Biochemist: How does a small helical protein grip a surface that mixes acids, lysines, an aromatic ring and exposed loop backbone? That is the problem posed by this site on a bacterial DNA-binding transcriptional regulator of the MarR family.

The target sequence is: MDFLMRYINRTTRLSELYRNEKMKKYDLGGMHHTYIINICQNPGVSQDDLSQLIYVNKSNVTRQLAVLEKKGYITRKKCAADGRKLLVYPTEKAEEVYPKVVGILKDWNEIILEGLSEEEQKEMGRLLSHAMDKARAEVQDF

The starting 63-residue minibinder is: SREREILREKAEALRSAAAHYGELLEEAGEEGDPDKARRILATYERSAAFIRRYYREKLEEAR

This is the structural model for those sequences.
């Protein structure tokens, strides 16, 4: 194959299994980690801007924000100047789980990098970042 | 102008964050929970920093 993409895709699939298992006790799964992280880092982000930040279509973002709001992780408020614009804020529940979510992602990275030297770990990060930037440039205008 | 519109949006976003976190701070004060109040203030600071960074970038793009 392009064994590069085979490894990337399989590792991604396995990371999803790991994350879903570790996040069960918070009643979170799927891409919820991405929402929690970005909303906690950017409280007050509009629903539309969040869609752009996390690369998820608007209808899916709307659906998942409703789920997270019902679970008590976020609140949404209409912008006073533009009633169509929804601003997204984390609740205290989200703030409490945020470091746990980050820890789960950090633990996964440590697991998959075990046995590599510090230099190899830094170089893998650099190479993957380069590939991500090239991929983004190729598809950003689609 | 485009710059005036961006600055208006920034001001609205900052007012919205202040109103939201102001309500939460009043609730924490009524509960007598200073640790909660400190956490709410920290989150407000992140919100304001995000808003300022976001609209700074929009203004630079509009130039």
């Amino acid at each position: 194959m392009d064994f590069l993409m085979r490894y990337i895709n399989r590792t991604t699939r396995l990371s999803e299994l790991y994350r879903n298992e570790k996040m069960k006790k918070y009643d979170l799964g799927g891409m919820h980690h991405t929402y929690i992280i970005n909303i906690c880092q950017n409280p007050g982000v509009s629903q539309d801007d969040l869609s752009q930040l996390i690369y998820v279509n608007k209808s899916n973002v709307t659906r998942q924000l409703a789920v997270l709001e019902k679970k008590g992780y976020i609140t949404r408020k209409k912008c006073a100047a533009d009633g169509r614009k929804l601003l997204v804020y984390p609740t205290e529940k989200a703030e409490e789980v945020y470091p746990k979510v980050v820890g789960i992602l950090k633990d996964w990275n440590e697991i998959i990098l075990e046995g590599l030297s510090e230099e190899e770990q830094k170089e893998m990060g650099r190479l993957l970042s380069h590939a991500m930037d090239k991929a983004r440039a190729e598809v950003q205008d689609f | 102008s485009r710059e005036r519109e961006i600055l208006r949006e920034k001001a609205e976003a900052l007012r919205s964050a202040a109103a939201h976190y102001g309500e939460l701070l009043e609730e924490a004060g009524e509960e007598g929970d200073p640790d909660k109040a400190r956490r709410i203030l920290a989150t407000y600071e992140r919100s304001a920093a995000f808003i300022r960074r976001y609209y700074r970038e929009k203004l630079e793009e509009a130039r």

Structural biologist: Each patch presents different chemistry to the binder's two helices. All the structures and binding changes here are computed predictions, not observations. We compare each variant with the running best, initially the starting design.

Biochemist: Is the E45->R variant a stronger binder?

Structural biologist: No, it is predicted to bind about as well. Position 45 is on helix 2, and neither side chain keeps hold of the target. The substitution is set aside.

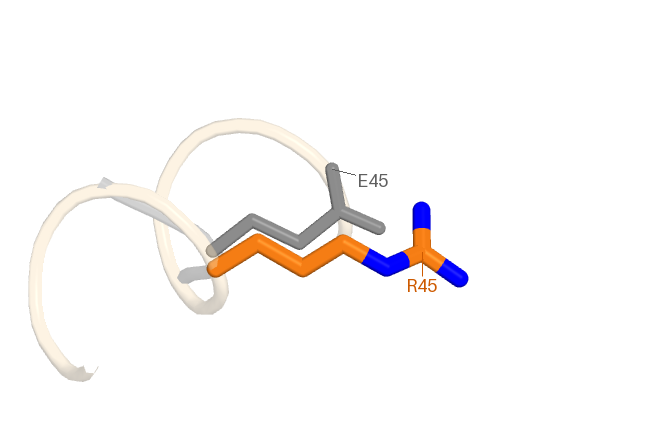
E45->R, with the old side chain gray and the new one orange; target residues, blue in close-ups, are too distant to appear here. Each close-up shows one of several predicted models, with close polar atoms joined by dashes; the description keeps to bonds found in a majority of the models.

Biochemist: What does Y21->E do to affinity?

Structural biologist: Predicted affinity decreases. Y21, on helix 1, rests against target Y89, whereas the glutamate variant cannot be placed reliably. A carboxylate is probably a poor replacement for that ring-to-ring contact, so Y21 stays.

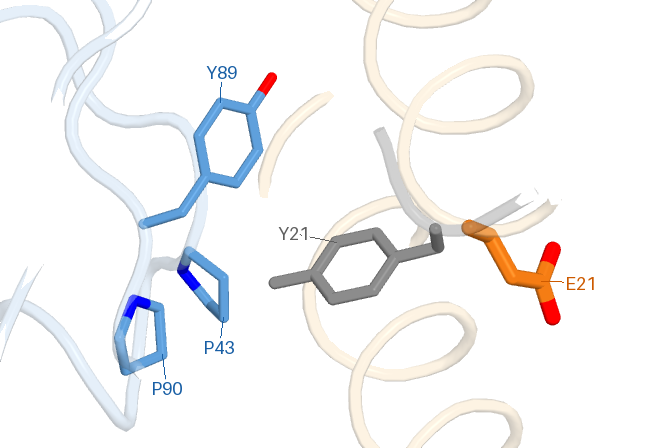
Y21->E overlaid on the earlier pose, with target P43, Y89 and P90.

Biochemist: Does A17->V give stronger binding than the running best?

Structural biologist: No, modelled binding weakens. A17, on helix 1, only grazes target Y89, and with valine no dependable binding arrangement emerges. I infer that there is little room for a branched side chain.

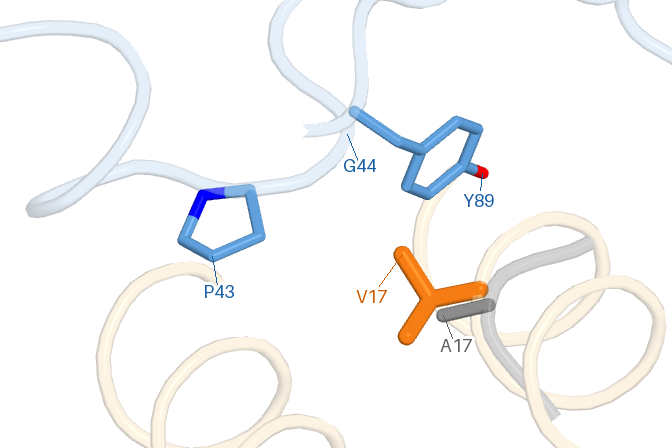
A17->V beside target P43, G44 and Y89.

Biochemist: And A17->I, good idea or bad for binding?

Structural biologist: Bad idea; predicted binding drops. Alanine's light contact with target Y89 again gives way to an uncertain pose. Added hydrophobic surface apparently cannot make up for crowding, and we still have the starting design.

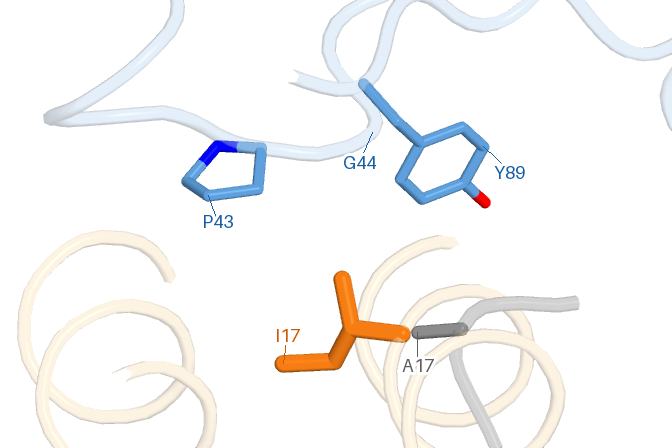
A17->I beside target P43, G44 and Y89.

Biochemist: Is the variant with E12->D, Y21->I and E23->K a stronger binder?

Structural biologist: No, it is predicted to be weaker, and is dropped. On helix 1, E12 lies against target A81, Y21 meets target Y89, and E23 forms a salt bridge with target K77. Shortening one acid, removing the ring and reversing a charge leaves no convincing pose, but I cannot separate their effects.

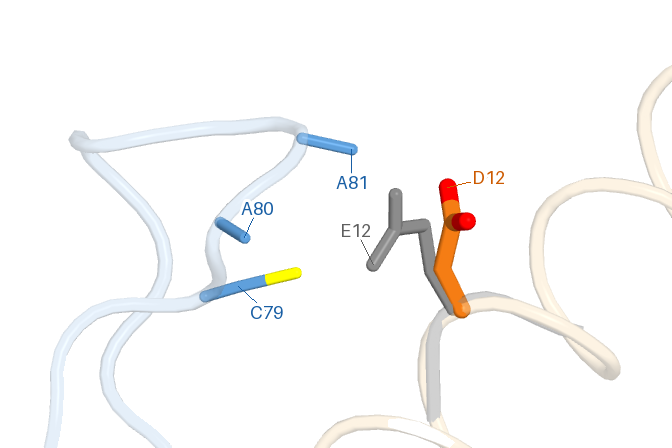
E12->D overlaid on the earlier pose, with target C79, A80 and A81.

Biochemist: How does Y54->N affect affinity?

Structural biologist: Computed affinity increases greatly, making this the running best. On helix 2, tyrosine both presses against target D49 and hydrogen-bonds to it; asparagine keeps just the hydrogen bond.

Helix 1 changes too. E9 gains a salt bridge with target K85, while S16 and the backbone of A17 gain hydrogen bonds to target Y89. Target K77 loses its hydrogen bond to binder H20 and its salt bridge with binder E23. Perhaps the smaller amide lets the whole binder settle more favorably.

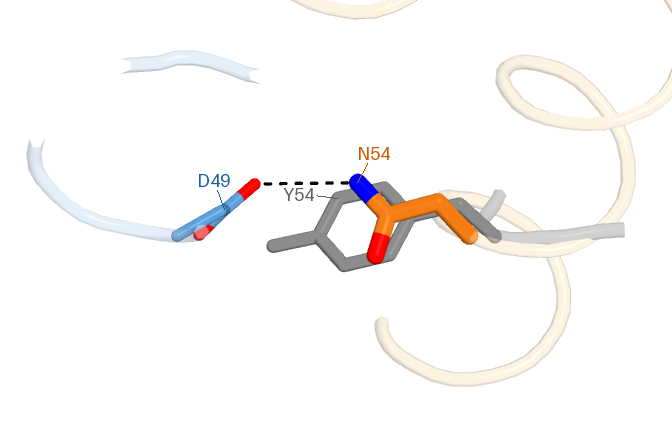
Y54->N beside target D49.

Biochemist: Do A13->E, R53->N and K58->R together strengthen binding?

Structural biologist: No, predicted binding roughly matches the running best, which stands. On helix 1, A13 brushes target L87 and Y89; E13 lies against that leucine and pairs with target K85. On helix 2, position 53 loses a faint contact with target N42, and position 58 its salt bridge with target D49.

Binder H20 and E23 regain their bonds to target K77, and R46 gains contact with target P43, but E9 and S16 lose their new bonds. The gains and losses may cancel.

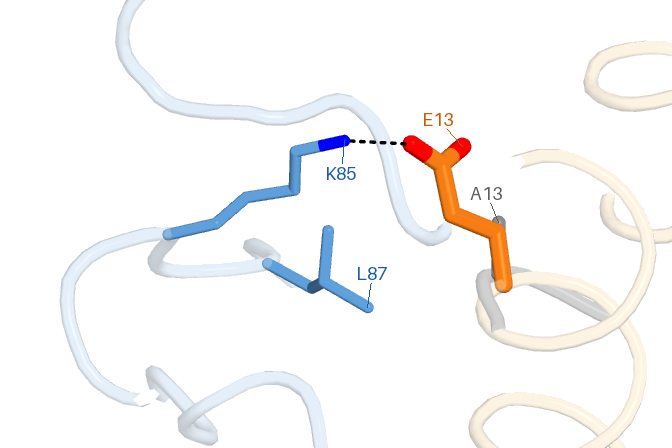
A13->E beside target K85 and L87.

Biochemist: Is A17->E a good or bad idea?

Structural biologist: Bad idea; modelled binding drops sharply. The backbone of A17 hydrogen-bonds to target Y89, and the glutamate variant has no trustworthy placement. As with valine and isoleucine, size is the likely problem, perhaps compounded by burying a charge. Alanine stays.

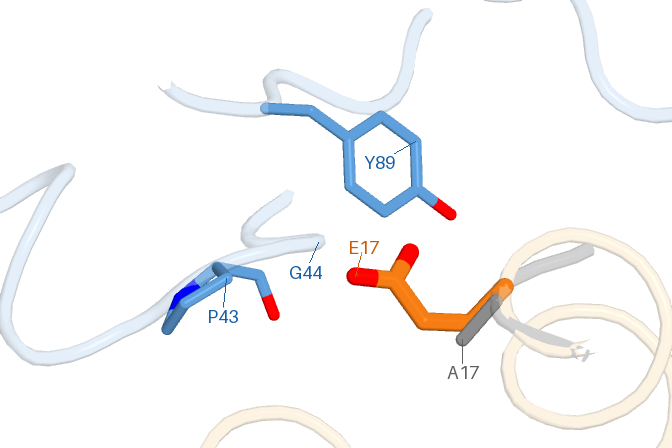
A17->E overlaid on the earlier pose, with target P43, G44 and Y89.

Biochemist: Do R39->P, S47->N and K58->Q make a stronger binder?

Structural biologist: No, a far weaker one is predicted, so none is kept. On helix 2, R39 and K58 form salt bridges with target E92 and D49, respectively, while S47 nestles against target P43 and hydrogen-bonds to its backbone. The variant's pose is uncertain. Proline could distort the helix, asparagine could crowd the target loop, and glutamine removes a charge, but no single cause is isolated.

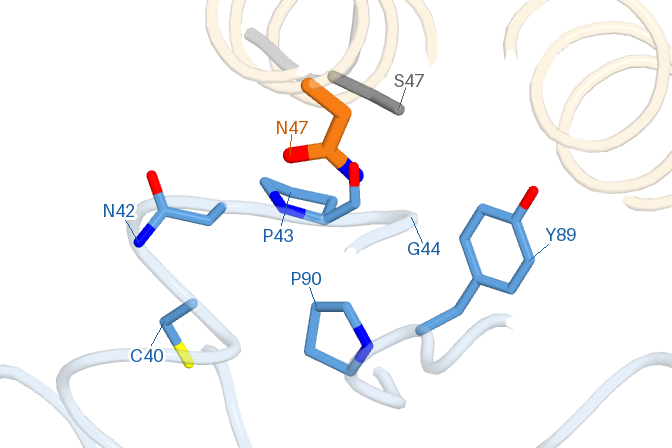
S47->N overlaid on the earlier pose, with target residues including N42, P43 and G44.

Biochemist: What is the effect of R39->K on affinity?

Structural biologist: There is no discernible effect in the prediction. Arginine pairs with target E92, whereas lysine finds no lasting partner, suggesting that this salt bridge contributes little. R39 remains.

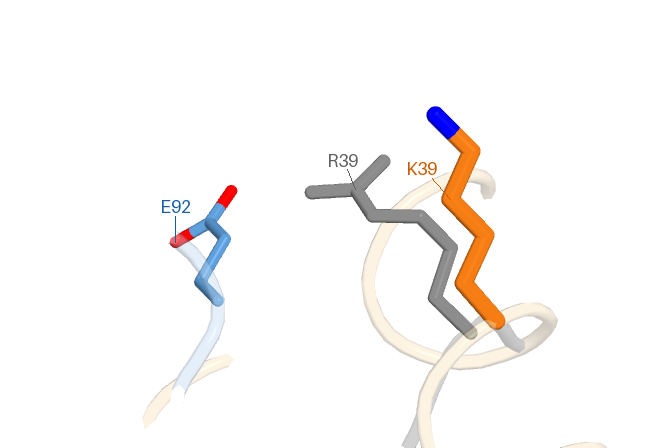
R39->K beside target E92.

Biochemist: Does E45->R, now in the N54 background, bring stronger binding?

Structural biologist: Yes, stronger binding is predicted, and this becomes the running best. Neither residue has a steady target contact, so the contacts explain neither the gain nor why the same substitution is neutral in the starting design.

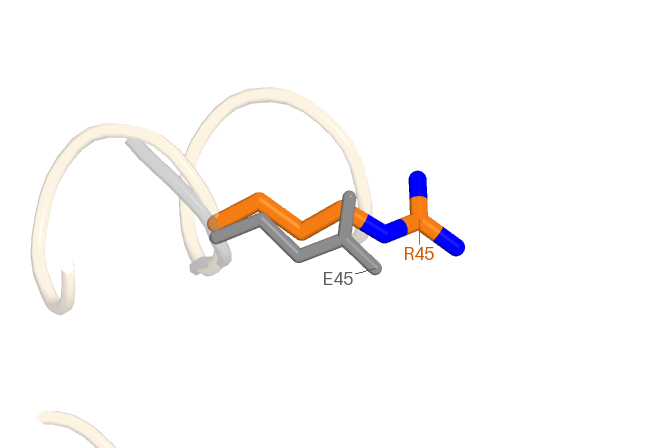
E45->R, with no target residue near enough to draw.

Biochemist: E9->Q, good idea or bad?

Structural biologist: Bad idea; expected binding drops. E9, early in helix 1, forms a salt bridge with target K85, which glutamine merely skims. The two side chains are similar in size, so the lost charge is the likely cause. We keep E9.

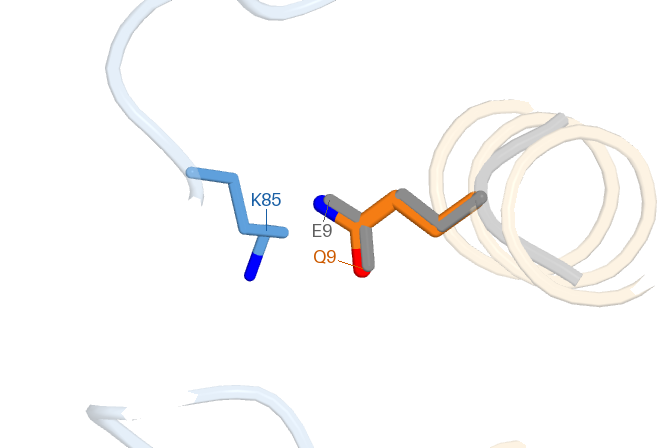
E9->Q beside target K85.

Biochemist: Is the H20->F variant stronger?

Structural biologist: No, it is a weaker binder in the model, so H20 stays. This helix 1 histidine lies against target K77 and Y89. Phenylalanine touches both and reaches target T75 as well, so packing alone doesn't explain the loss. Histidine's polarity may better suit a spot beside a lysine.

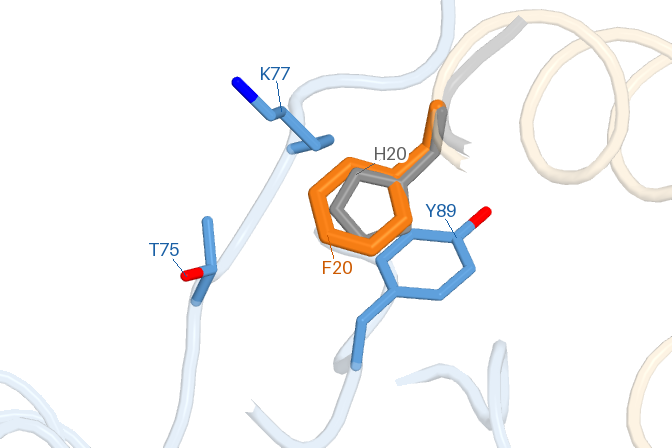
H20->F beside target T75, K77 and Y89.

Biochemist: How do Y21->F, E26->R and R52->Y together affect affinity?

Structural biologist: Predicted affinity increases, and all three enter the running best. F21 preserves the ring contact with target Y89, suggesting that the binder's hydroxyl is dispensable. Positions 26, on helix 1, and 52, on helix 2, have no persistent target contact before or after. Binder R53 gains a hydrogen bond to target N42, while H20 stops leaning on target K77. No one substitution can take the credit.

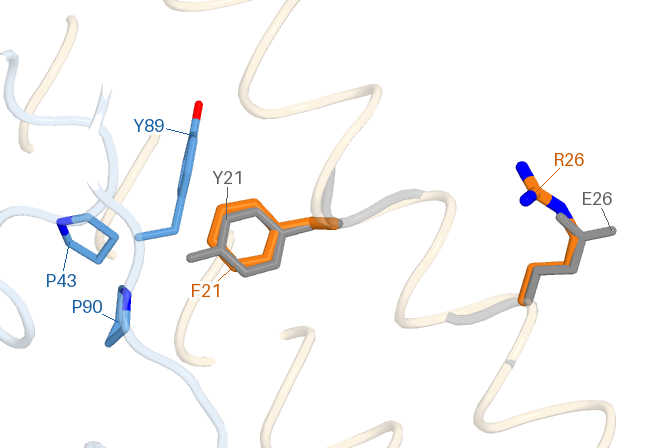
Y21->F and E26->R, with target P43, Y89 and P90.

Biochemist: Does S16->N improve on the running best?

Structural biologist: No, computed binding weakens, and serine stays. This helix 1 position exchanges a hydrogen bond to target Y89 for contact with target L87, and the binder shifts. H20 gains contacts with target T75 and K77, and R39 settles against target E92. However, E9 loses its salt bridge with target K85, T43 its contact with target P43, and R46 its hydrogen bond to the backbone of target C40. The longer side chain seems to nudge both helices out of place.

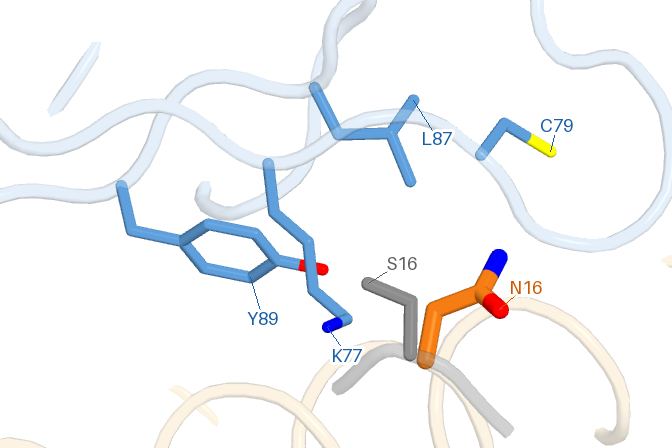
S16->N beside target K77, C79, L87 and Y89.

Biochemist: What about E12->I, good or bad for binding?

Structural biologist: Bad; predicted binding falls steeply, so E12 is retained. In the running best, it lies along target C79 and A80 and hydrogen-bonds to the latter's backbone. Isoleucine's side chain cannot make that bond and holds no stable contact.

The binder shifts, with H20 and R39 gaining the same contacts as under S16->N. Meanwhile, E9 loses its salt bridge, S16 its hydrogen bond to target Y89, and T43 its contact with target P43. Glutamate probably anchors helix 1 to the target loop.

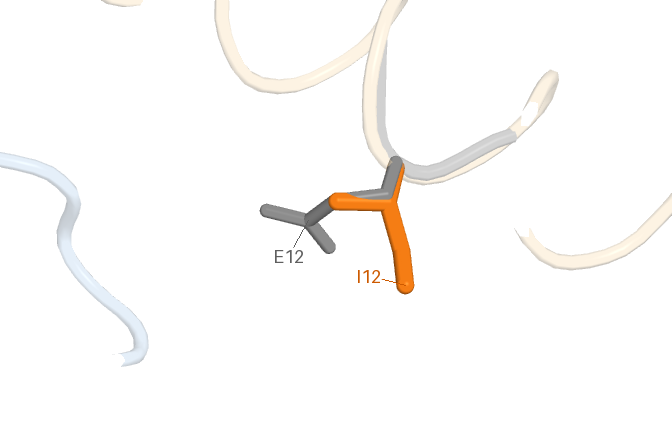
E12->I, with the old binder overlaid on the new pose and no target residue near enough to draw.

Biochemist: Which design is best overall?

Structural biologist: The one carrying Y21->F, E26->R, E45->R, R52->Y and Y54->N. It is predicted to bind far better than the start, with a confidently modelled interface.

Its sequence is: SREREILREKAEALRSAAAHFGELLREAGEEGDPDKARRILATYRRSAAFIYRNYREKLEEAR

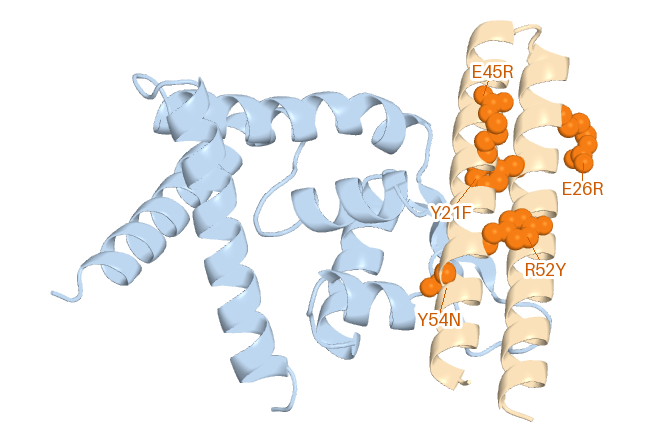
The final complex, with the target pale blue, the binder pale orange and the side chains that differ from the start as orange spheres.

Biochemist: So what does this target want from a binder?

Structural biologist: On helix 1, the predictions favor glutamate at 9 for target K85, and at 12 for the backbone of target A80. Around target Y89, they favor a small hydrogen-bonding serine at 16, alanine at 17, histidine at 20 and an aromatic ring at 21.

On helix 2, they favor compact, polar asparagine at 54 facing target D49 and, in that background, arginine at 45 for reasons unclear. Binder T43, R46, S47, F50 and R53 cover the target's C40 to V45 stretch and E95, although none is tested alone. The salt bridge from binder R39 looks dispensable, and possibly that from K58 too.

The predictions argue against enlarging binder positions 16 or 17, neutralizing 9, putting a hydrophobic side chain at 12 or 20, or removing the ring at 21.